Side-chain swaps in a nanobody against a Leptotrichia C40 peptidase

The starting design was a 120-residue nanobody, modelled with its three binding loops (the CDRs) and part of its framework against a C40 family peptidase from Leptotrichia. All structures and binding effects described here were inferred by computation, and none was measured. Numbering runs sequentially along each chain, without an antibody scheme.

Target, possibly a single domain of the protein: MTSSGAASTAVRDQIISFAQTKLGSPYVWGATGPNTFDCSGFVGYVFKKAANVSLPRVSSSQATFKPRISSMNMTKGDLVFFETTGKGRISHVGIYMGNRQFIHASSGSRRVTVSSLDSNFYNKTFRWAINPFSS

Starting nanobody: DVQLVESGGGLVQAGGSLGLSCAASGTISKILEMGWYRQAPGKQREMVATSASDGTLAYADSAKGRFTISRDNAKNTVYLQMNSLKPEDTAVYYCNYVLRIAPEEYEDYWGQGTQVTVSS

In CDR1, the binder's Leu32 rested on target Trp29, and Glu33 hydrogen-bonded to the target's Arg57 backbone and Ser61. CDR2 residues Thr50, Ala52 and Ala58 covered the target loop from Leu55 to Arg57. Framework residues Tyr37 and Met47 met the target's helical Ser61, Thr64 and Phe65, while Gln44 lay against target Arg68 and Asp61 paired with target Lys66. CDR3 reached the target's Trp29, Val58, Lys87 and Arg89. Each trial made one swap in the incumbent, the best design up to that point.

Trial 1 made p.Glu33His in CDR1, and predicted affinity was far lower. The glutamate had hydrogen-bonded to the target's Arg57 backbone and Ser61, whereas the histidine variant could not be placed reliably on the target. A neutral ring probably could not stand in for a carboxylate that accepts hydrogen bonds in several directions.

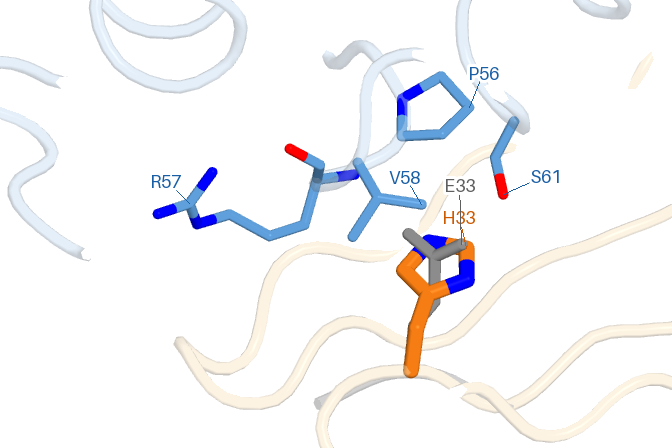
The p.Glu33His variant laid onto the earlier design's pose, with the old side chain gray, the new one orange, and target Pro56, Arg57, Val58 and Ser61 blue. Dashes in these pictures mark polar contacts in a single prediction; some don't hold up in repeat predictions, and the text doesn't count them.

Trial 2, p.Ser29Thr in CDR1, left predicted affinity about the same. Neither side chain kept a lasting contact with the target, so the extra methyl group apparently had little to act on. Binder Tyr37 lost its packing against target Thr64 at no evident cost.

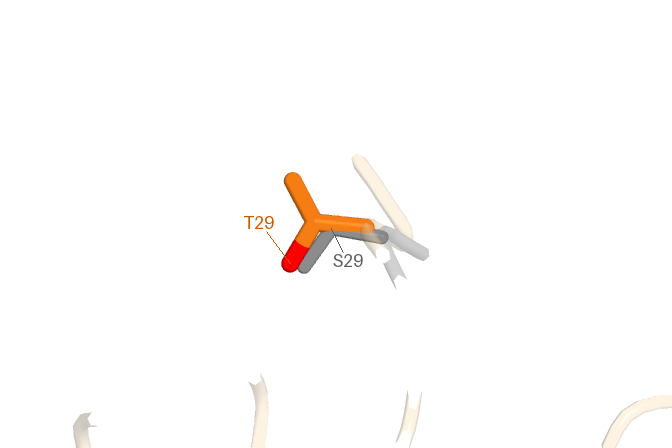
The p.Ser29Thr swap, with no target residue near enough to draw.

In trial 3, p.Ala52Glu in CDR2 was predicted to bind much worse. Alanine had sat against target Arg57, and with glutamate the modelling found no dependable binding arrangement. An acid beside an arginine looks attractive, but this spot may have had room only for a small side chain.

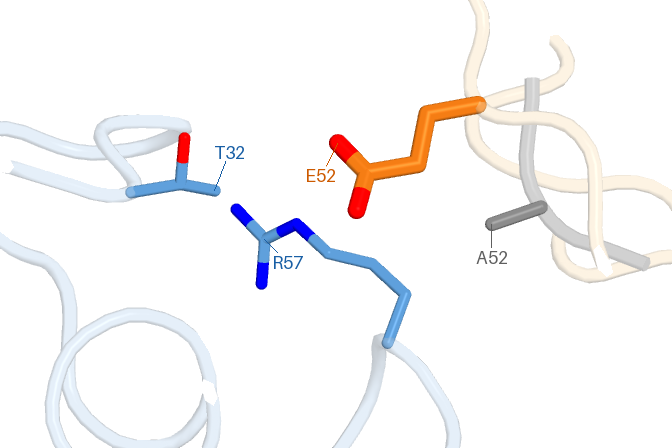
The p.Ala52Glu swap with target Thr32 and Arg57.

Trial 4 made p.Leu32Ile in CDR1, and the variant was predicted to bind far better, becoming the incumbent. Leucine had leaned on target Trp29, while isoleucine only grazed target Val58. Elsewhere, binder Asp54 gained a salt bridge with target Arg57. Binder Tyr37 moved its hydrogen bond from target Ser61 to Thr64, and binder Tyr106 traded a backbone hydrogen bond to target Arg89 for a hydrogen bond to Trp29. Isoleucine branches closer to the backbone than leucine, and that shape may have let the surrounding interface settle better, since its own contact was too light to explain the gain.

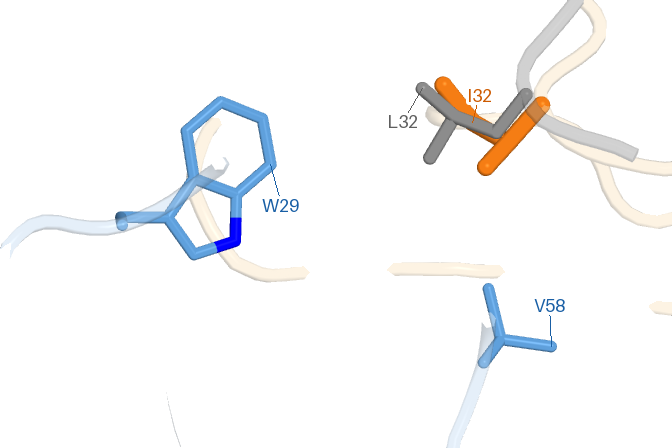
The p.Leu32Ile swap with target Trp29 and Val58.

With p.Ala102Ser in CDR3, trial 5 gave lower predicted affinity. Neither residue engaged the target consistently, but binder Tyr106 stopped lying against target Arg89. An indirect effect on the loop's shape was possible, though the contacts left the cause unclear.

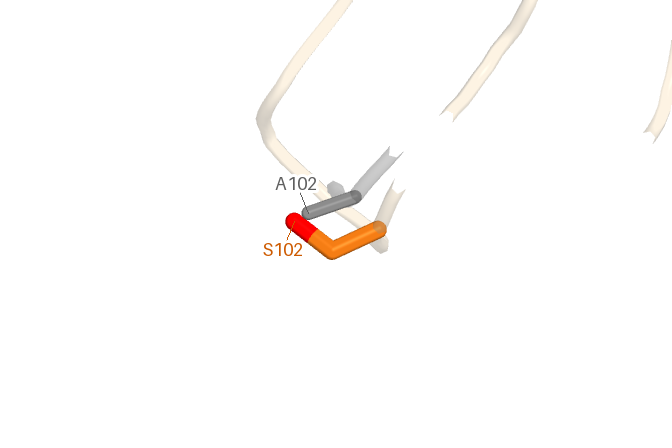
The p.Ala102Ser swap, with no target residue in drawing range.

Trial 6 introduced p.Asp108Pro in CDR3, which was predicted to bind worse. Aspartate had formed a salt bridge with target Arg89, and proline merely rested against it, while binder Glu107 took up the pairing. Binder Glu33 gained contact with target Arg57, but Asp54 lost its salt bridge there, and Tyr37 left target Thr64 for Ser61. Changes this widespread suggested that proline's rigid backbone had shifted how the binder sat.

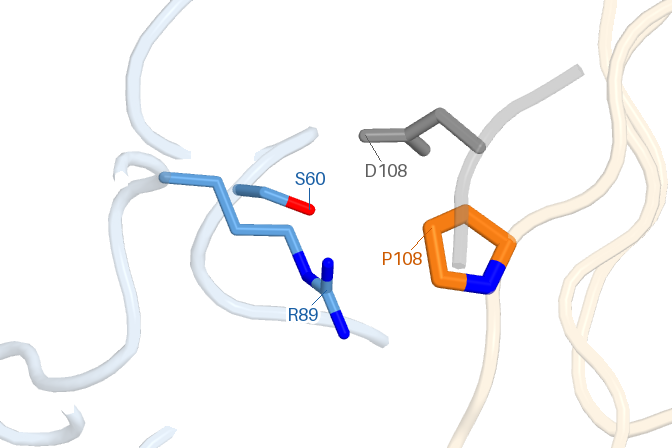
The p.Asp108Pro swap with target Ser60 and Arg89.

Trial 7 made p.Tyr106Trp in CDR3, and predicted affinity was lower. Tyrosine had hydrogen-bonded to target Trp29 and lain against both Trp29 and Arg89. Tryptophan pressed against Trp29 and Val58 and made a backbone hydrogen bond to Arg89. Binder Glu33 gained contact with target Arg57 but lost a hydrogen bond to the Val58 backbone, Tyr37 again left Thr64 for Ser61, and Glu107 paired with Arg89. The larger ring seemed to win its own contacts by displacing others.

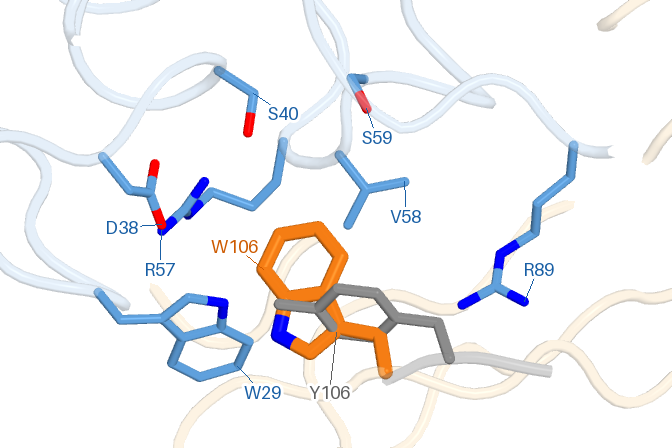
The p.Tyr106Trp swap with target Trp29, Asp38, Ser40, Arg57, Val58, Ser59 and Arg89.

Trial 8 made p.Tyr106Glu at the same position, and predicted affinity was higher, so this variant, which retained Ile32, became the incumbent. Glutamate gave up the tyrosine's hydrogen bond and packing, and only brushed target Val58 and Arg89, without a salt bridge. Binder Ile32 now sat firmly against Val58. Together with the tryptophan result, this suggested that a bulky aromatic ring crowded this part of the interface.

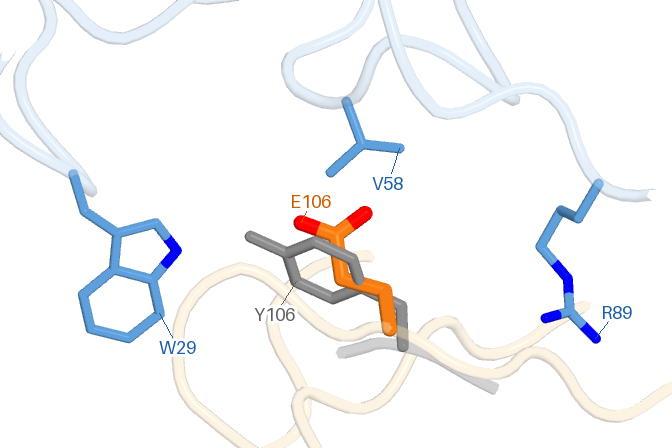
The p.Tyr106Glu swap with target Trp29, Val58 and Arg89.

In trial 9, p.Glu107Gln in CDR3 was predicted to bind about as well as the incumbent. The glutamate had only skimmed target Arg89, and glutamine made no persistent contact. A charge on the fringe of the interface appeared to be dispensable.

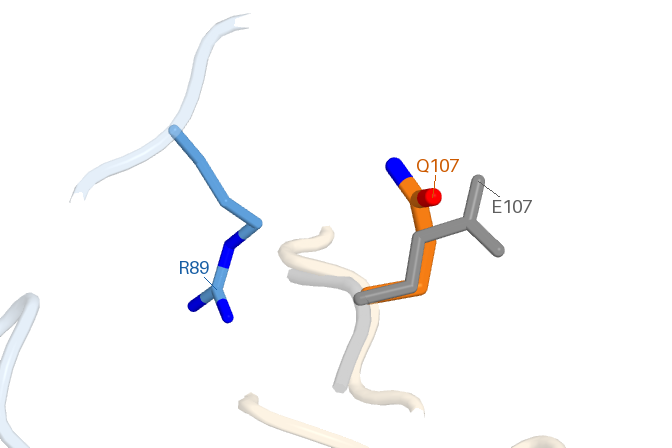
The p.Glu107Gln swap with target Arg89.

Trial 10, p.Pro103Trp in CDR3, made no real difference to predicted affinity. Proline had lightly touched target Trp29, and tryptophan lay fully against it. Aromatic rings often pair well, but the added contact brought no computed benefit, and the swap was not kept.

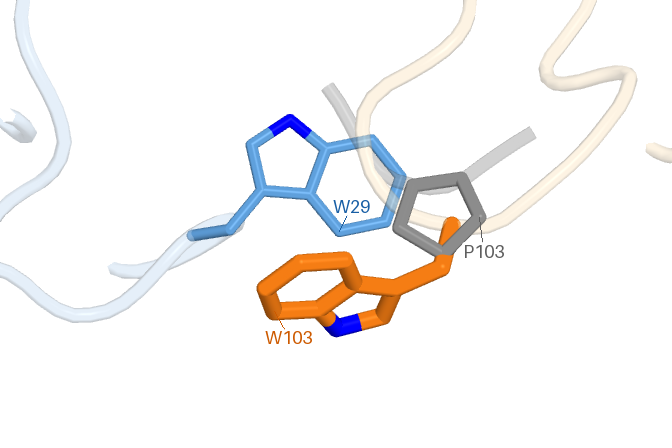
The p.Pro103Trp swap with target Trp29.

After p.Asp108Ile in CDR3, the swap in trial 11, predicted affinity was essentially unchanged. Isoleucine kept the aspartate's packing against target Arg89 without the salt bridge, and binder Ile32 eased away from target Val58. The charge therefore seemed optional, which pointed to backbone restriction as the likelier problem with proline here.

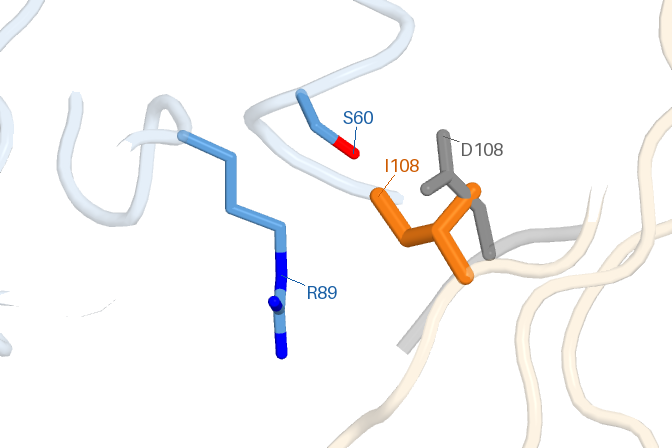
The p.Asp108Ile swap with target Ser60 and Arg89.

Trial 12 made p.Glu106Leu in CDR3, and the variant was predicted to bind neither better nor worse. Like glutamate, leucine made only glancing contact with target Val58 and Arg89, and it also brushed Trp29. Binder Ile32 again lost its close fit with Val58. Because a hydrophobic residue matched an acidic one, the earlier gain at position 106 probably came from removing the ring, with neither the charge nor the firmer Ile32 contact required.

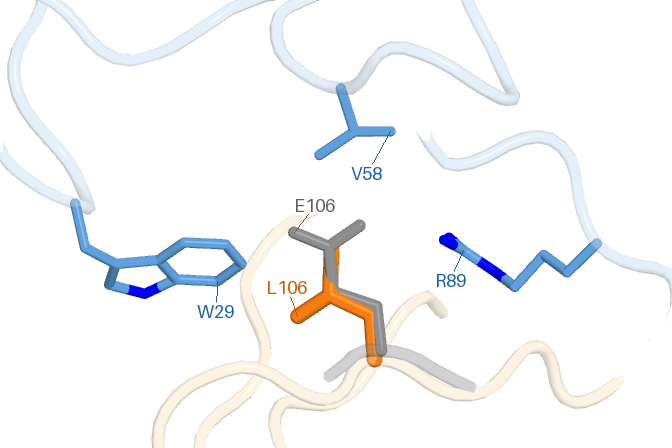
The p.Glu106Leu swap with target Trp29, Val58 and Arg89.

In trial 13, p.Tyr59Gly in CDR2 was predicted to bind far worse. Both residues made only marginal contact with target Phe65, so the contacts did not account for the loss. Removing a large side chain and freeing the backbone may have loosened the strand that carried binder Ala58 and led to Asp61.

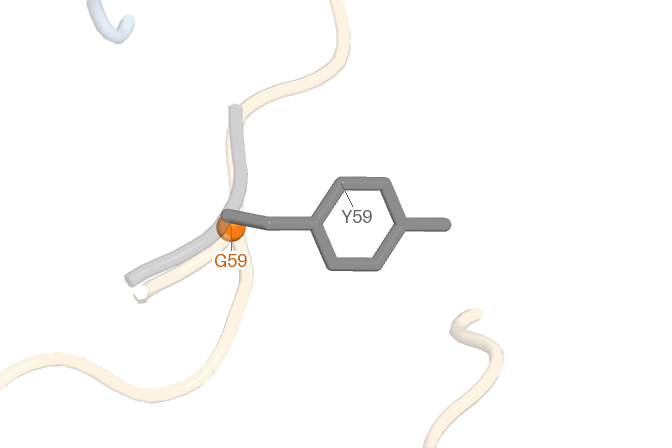
The p.Tyr59Gly swap, with no target residue close enough to show.

Trial 14 made p.Thr50Val in CDR2, and predicted affinity was much lower. Both side chains sat against target Pro56, so the contacts offered no explanation. Valine has nearly the shape of threonine, with a methyl in place of the hydroxyl, which suggested that the polar group mattered, perhaps in supporting nearby binder side chains.

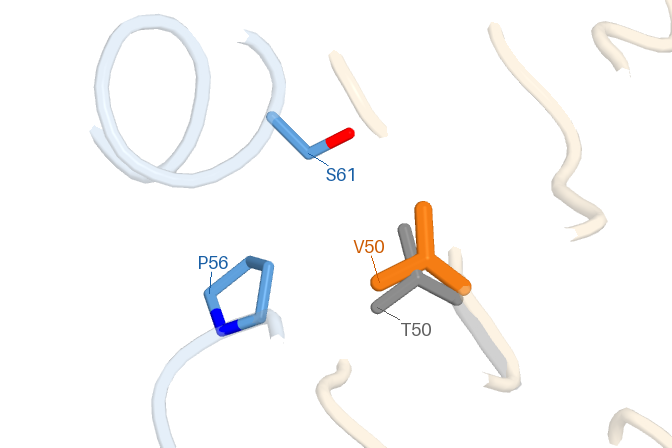
The p.Thr50Val swap with target Pro56 and Ser61.

Trial 15, p.Arg100Asn in CDR3, held predicted affinity roughly level. Asparagine lay against target Trp29 as arginine had, although binder Ile32 slipped from target Val58. Arginine can stack its charged group on an aromatic ring, but that interaction did not appear necessary here.

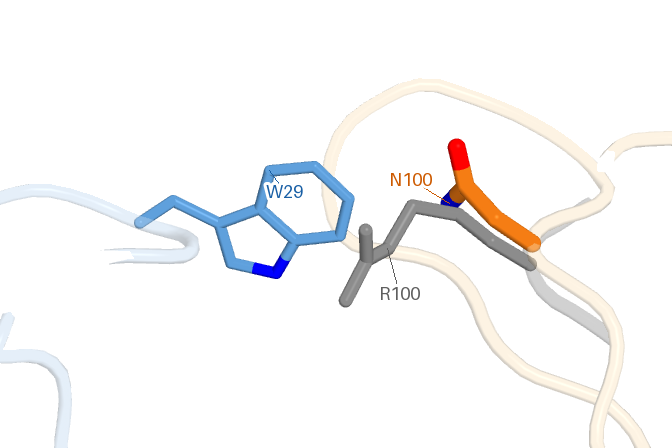
The p.Arg100Asn swap with target Trp29.

In trial 16, p.Arg100Val at the same position was predicted to bind much as the incumbent did. Valine also kept the contact with target Trp29. Charged, polar and hydrophobic side chains thus seemed interchangeable at this site, and arginine stayed.

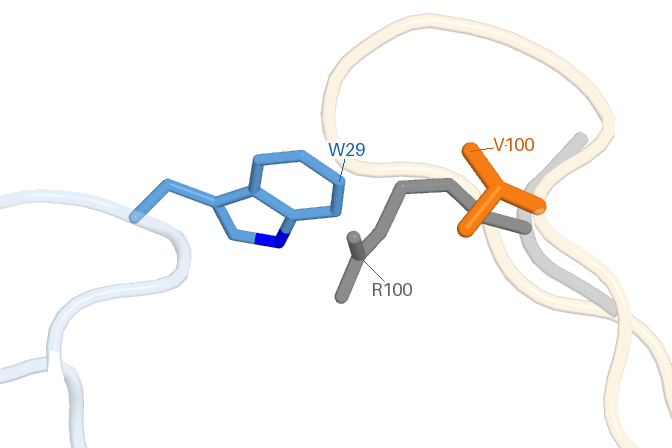
The p.Arg100Val swap with target Trp29.

The best design overall carried p.Leu32Ile and p.Tyr106Glu. It was predicted to bind far better than the start, and its interface was modelled with confidence.

Final nanobody: DVQLVESGGGLVQAGGSLGLSCAASGTISKIIEMGWYRQAPGKQREMVATSASDGTLAYADSAKGRFTISRDNAKNTVYLQMNSLKPEDTAVYYCNYVLRIAPEEEEDYWGQGTQVTVSS

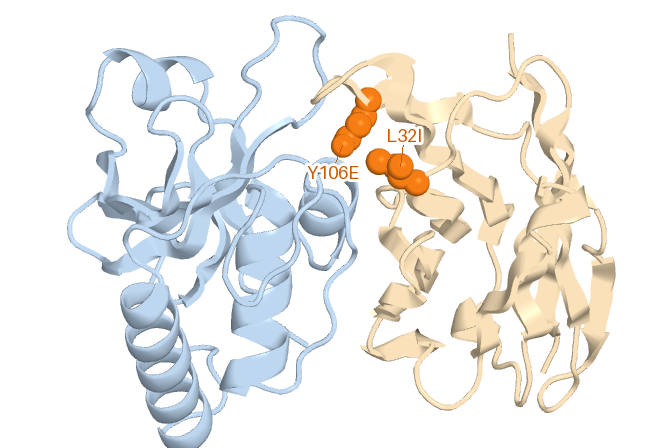
The whole final complex, with the target pale blue, the binder pale orange, and the side chains that differ from the start as orange spheres.

Taken together, the predictions favored a close fit along the target's Pro56 to Ser61 stretch. On the binder, that meant isoleucine at 32 beside target Val58, glutamate at 33 bonding to Ser61 and the Arg57 and Val58 backbone, threonine with its hydroxyl at 50 against Pro56, and a small alanine at 52 against Arg57. They also favored keeping Tyr59 and Ala102, despite their scant contact. Other binder contacts in the final model were never tested by a swap: Tyr37 and Met47 on the target helix, Ala58 on Leu55 and Pro56, Glu104 on Tyr27 and Trp29, and the salt bridges from Asp54, Asp61 and Glu105 to target Arg57, Lys66 and Lys87.

Around target Trp29 and Arg89, the predictions were more permissive. Binder position 106 did best with a non-aromatic side chain, either glutamate or leucine, and positions 100, 103, 107 and 108 each accepted other chemistry without a gain. The predictions argued against histidine at 33, valine at 50, glutamate at 52, glycine at 59, serine at 102, aromatic bulk at 106 and proline at 108.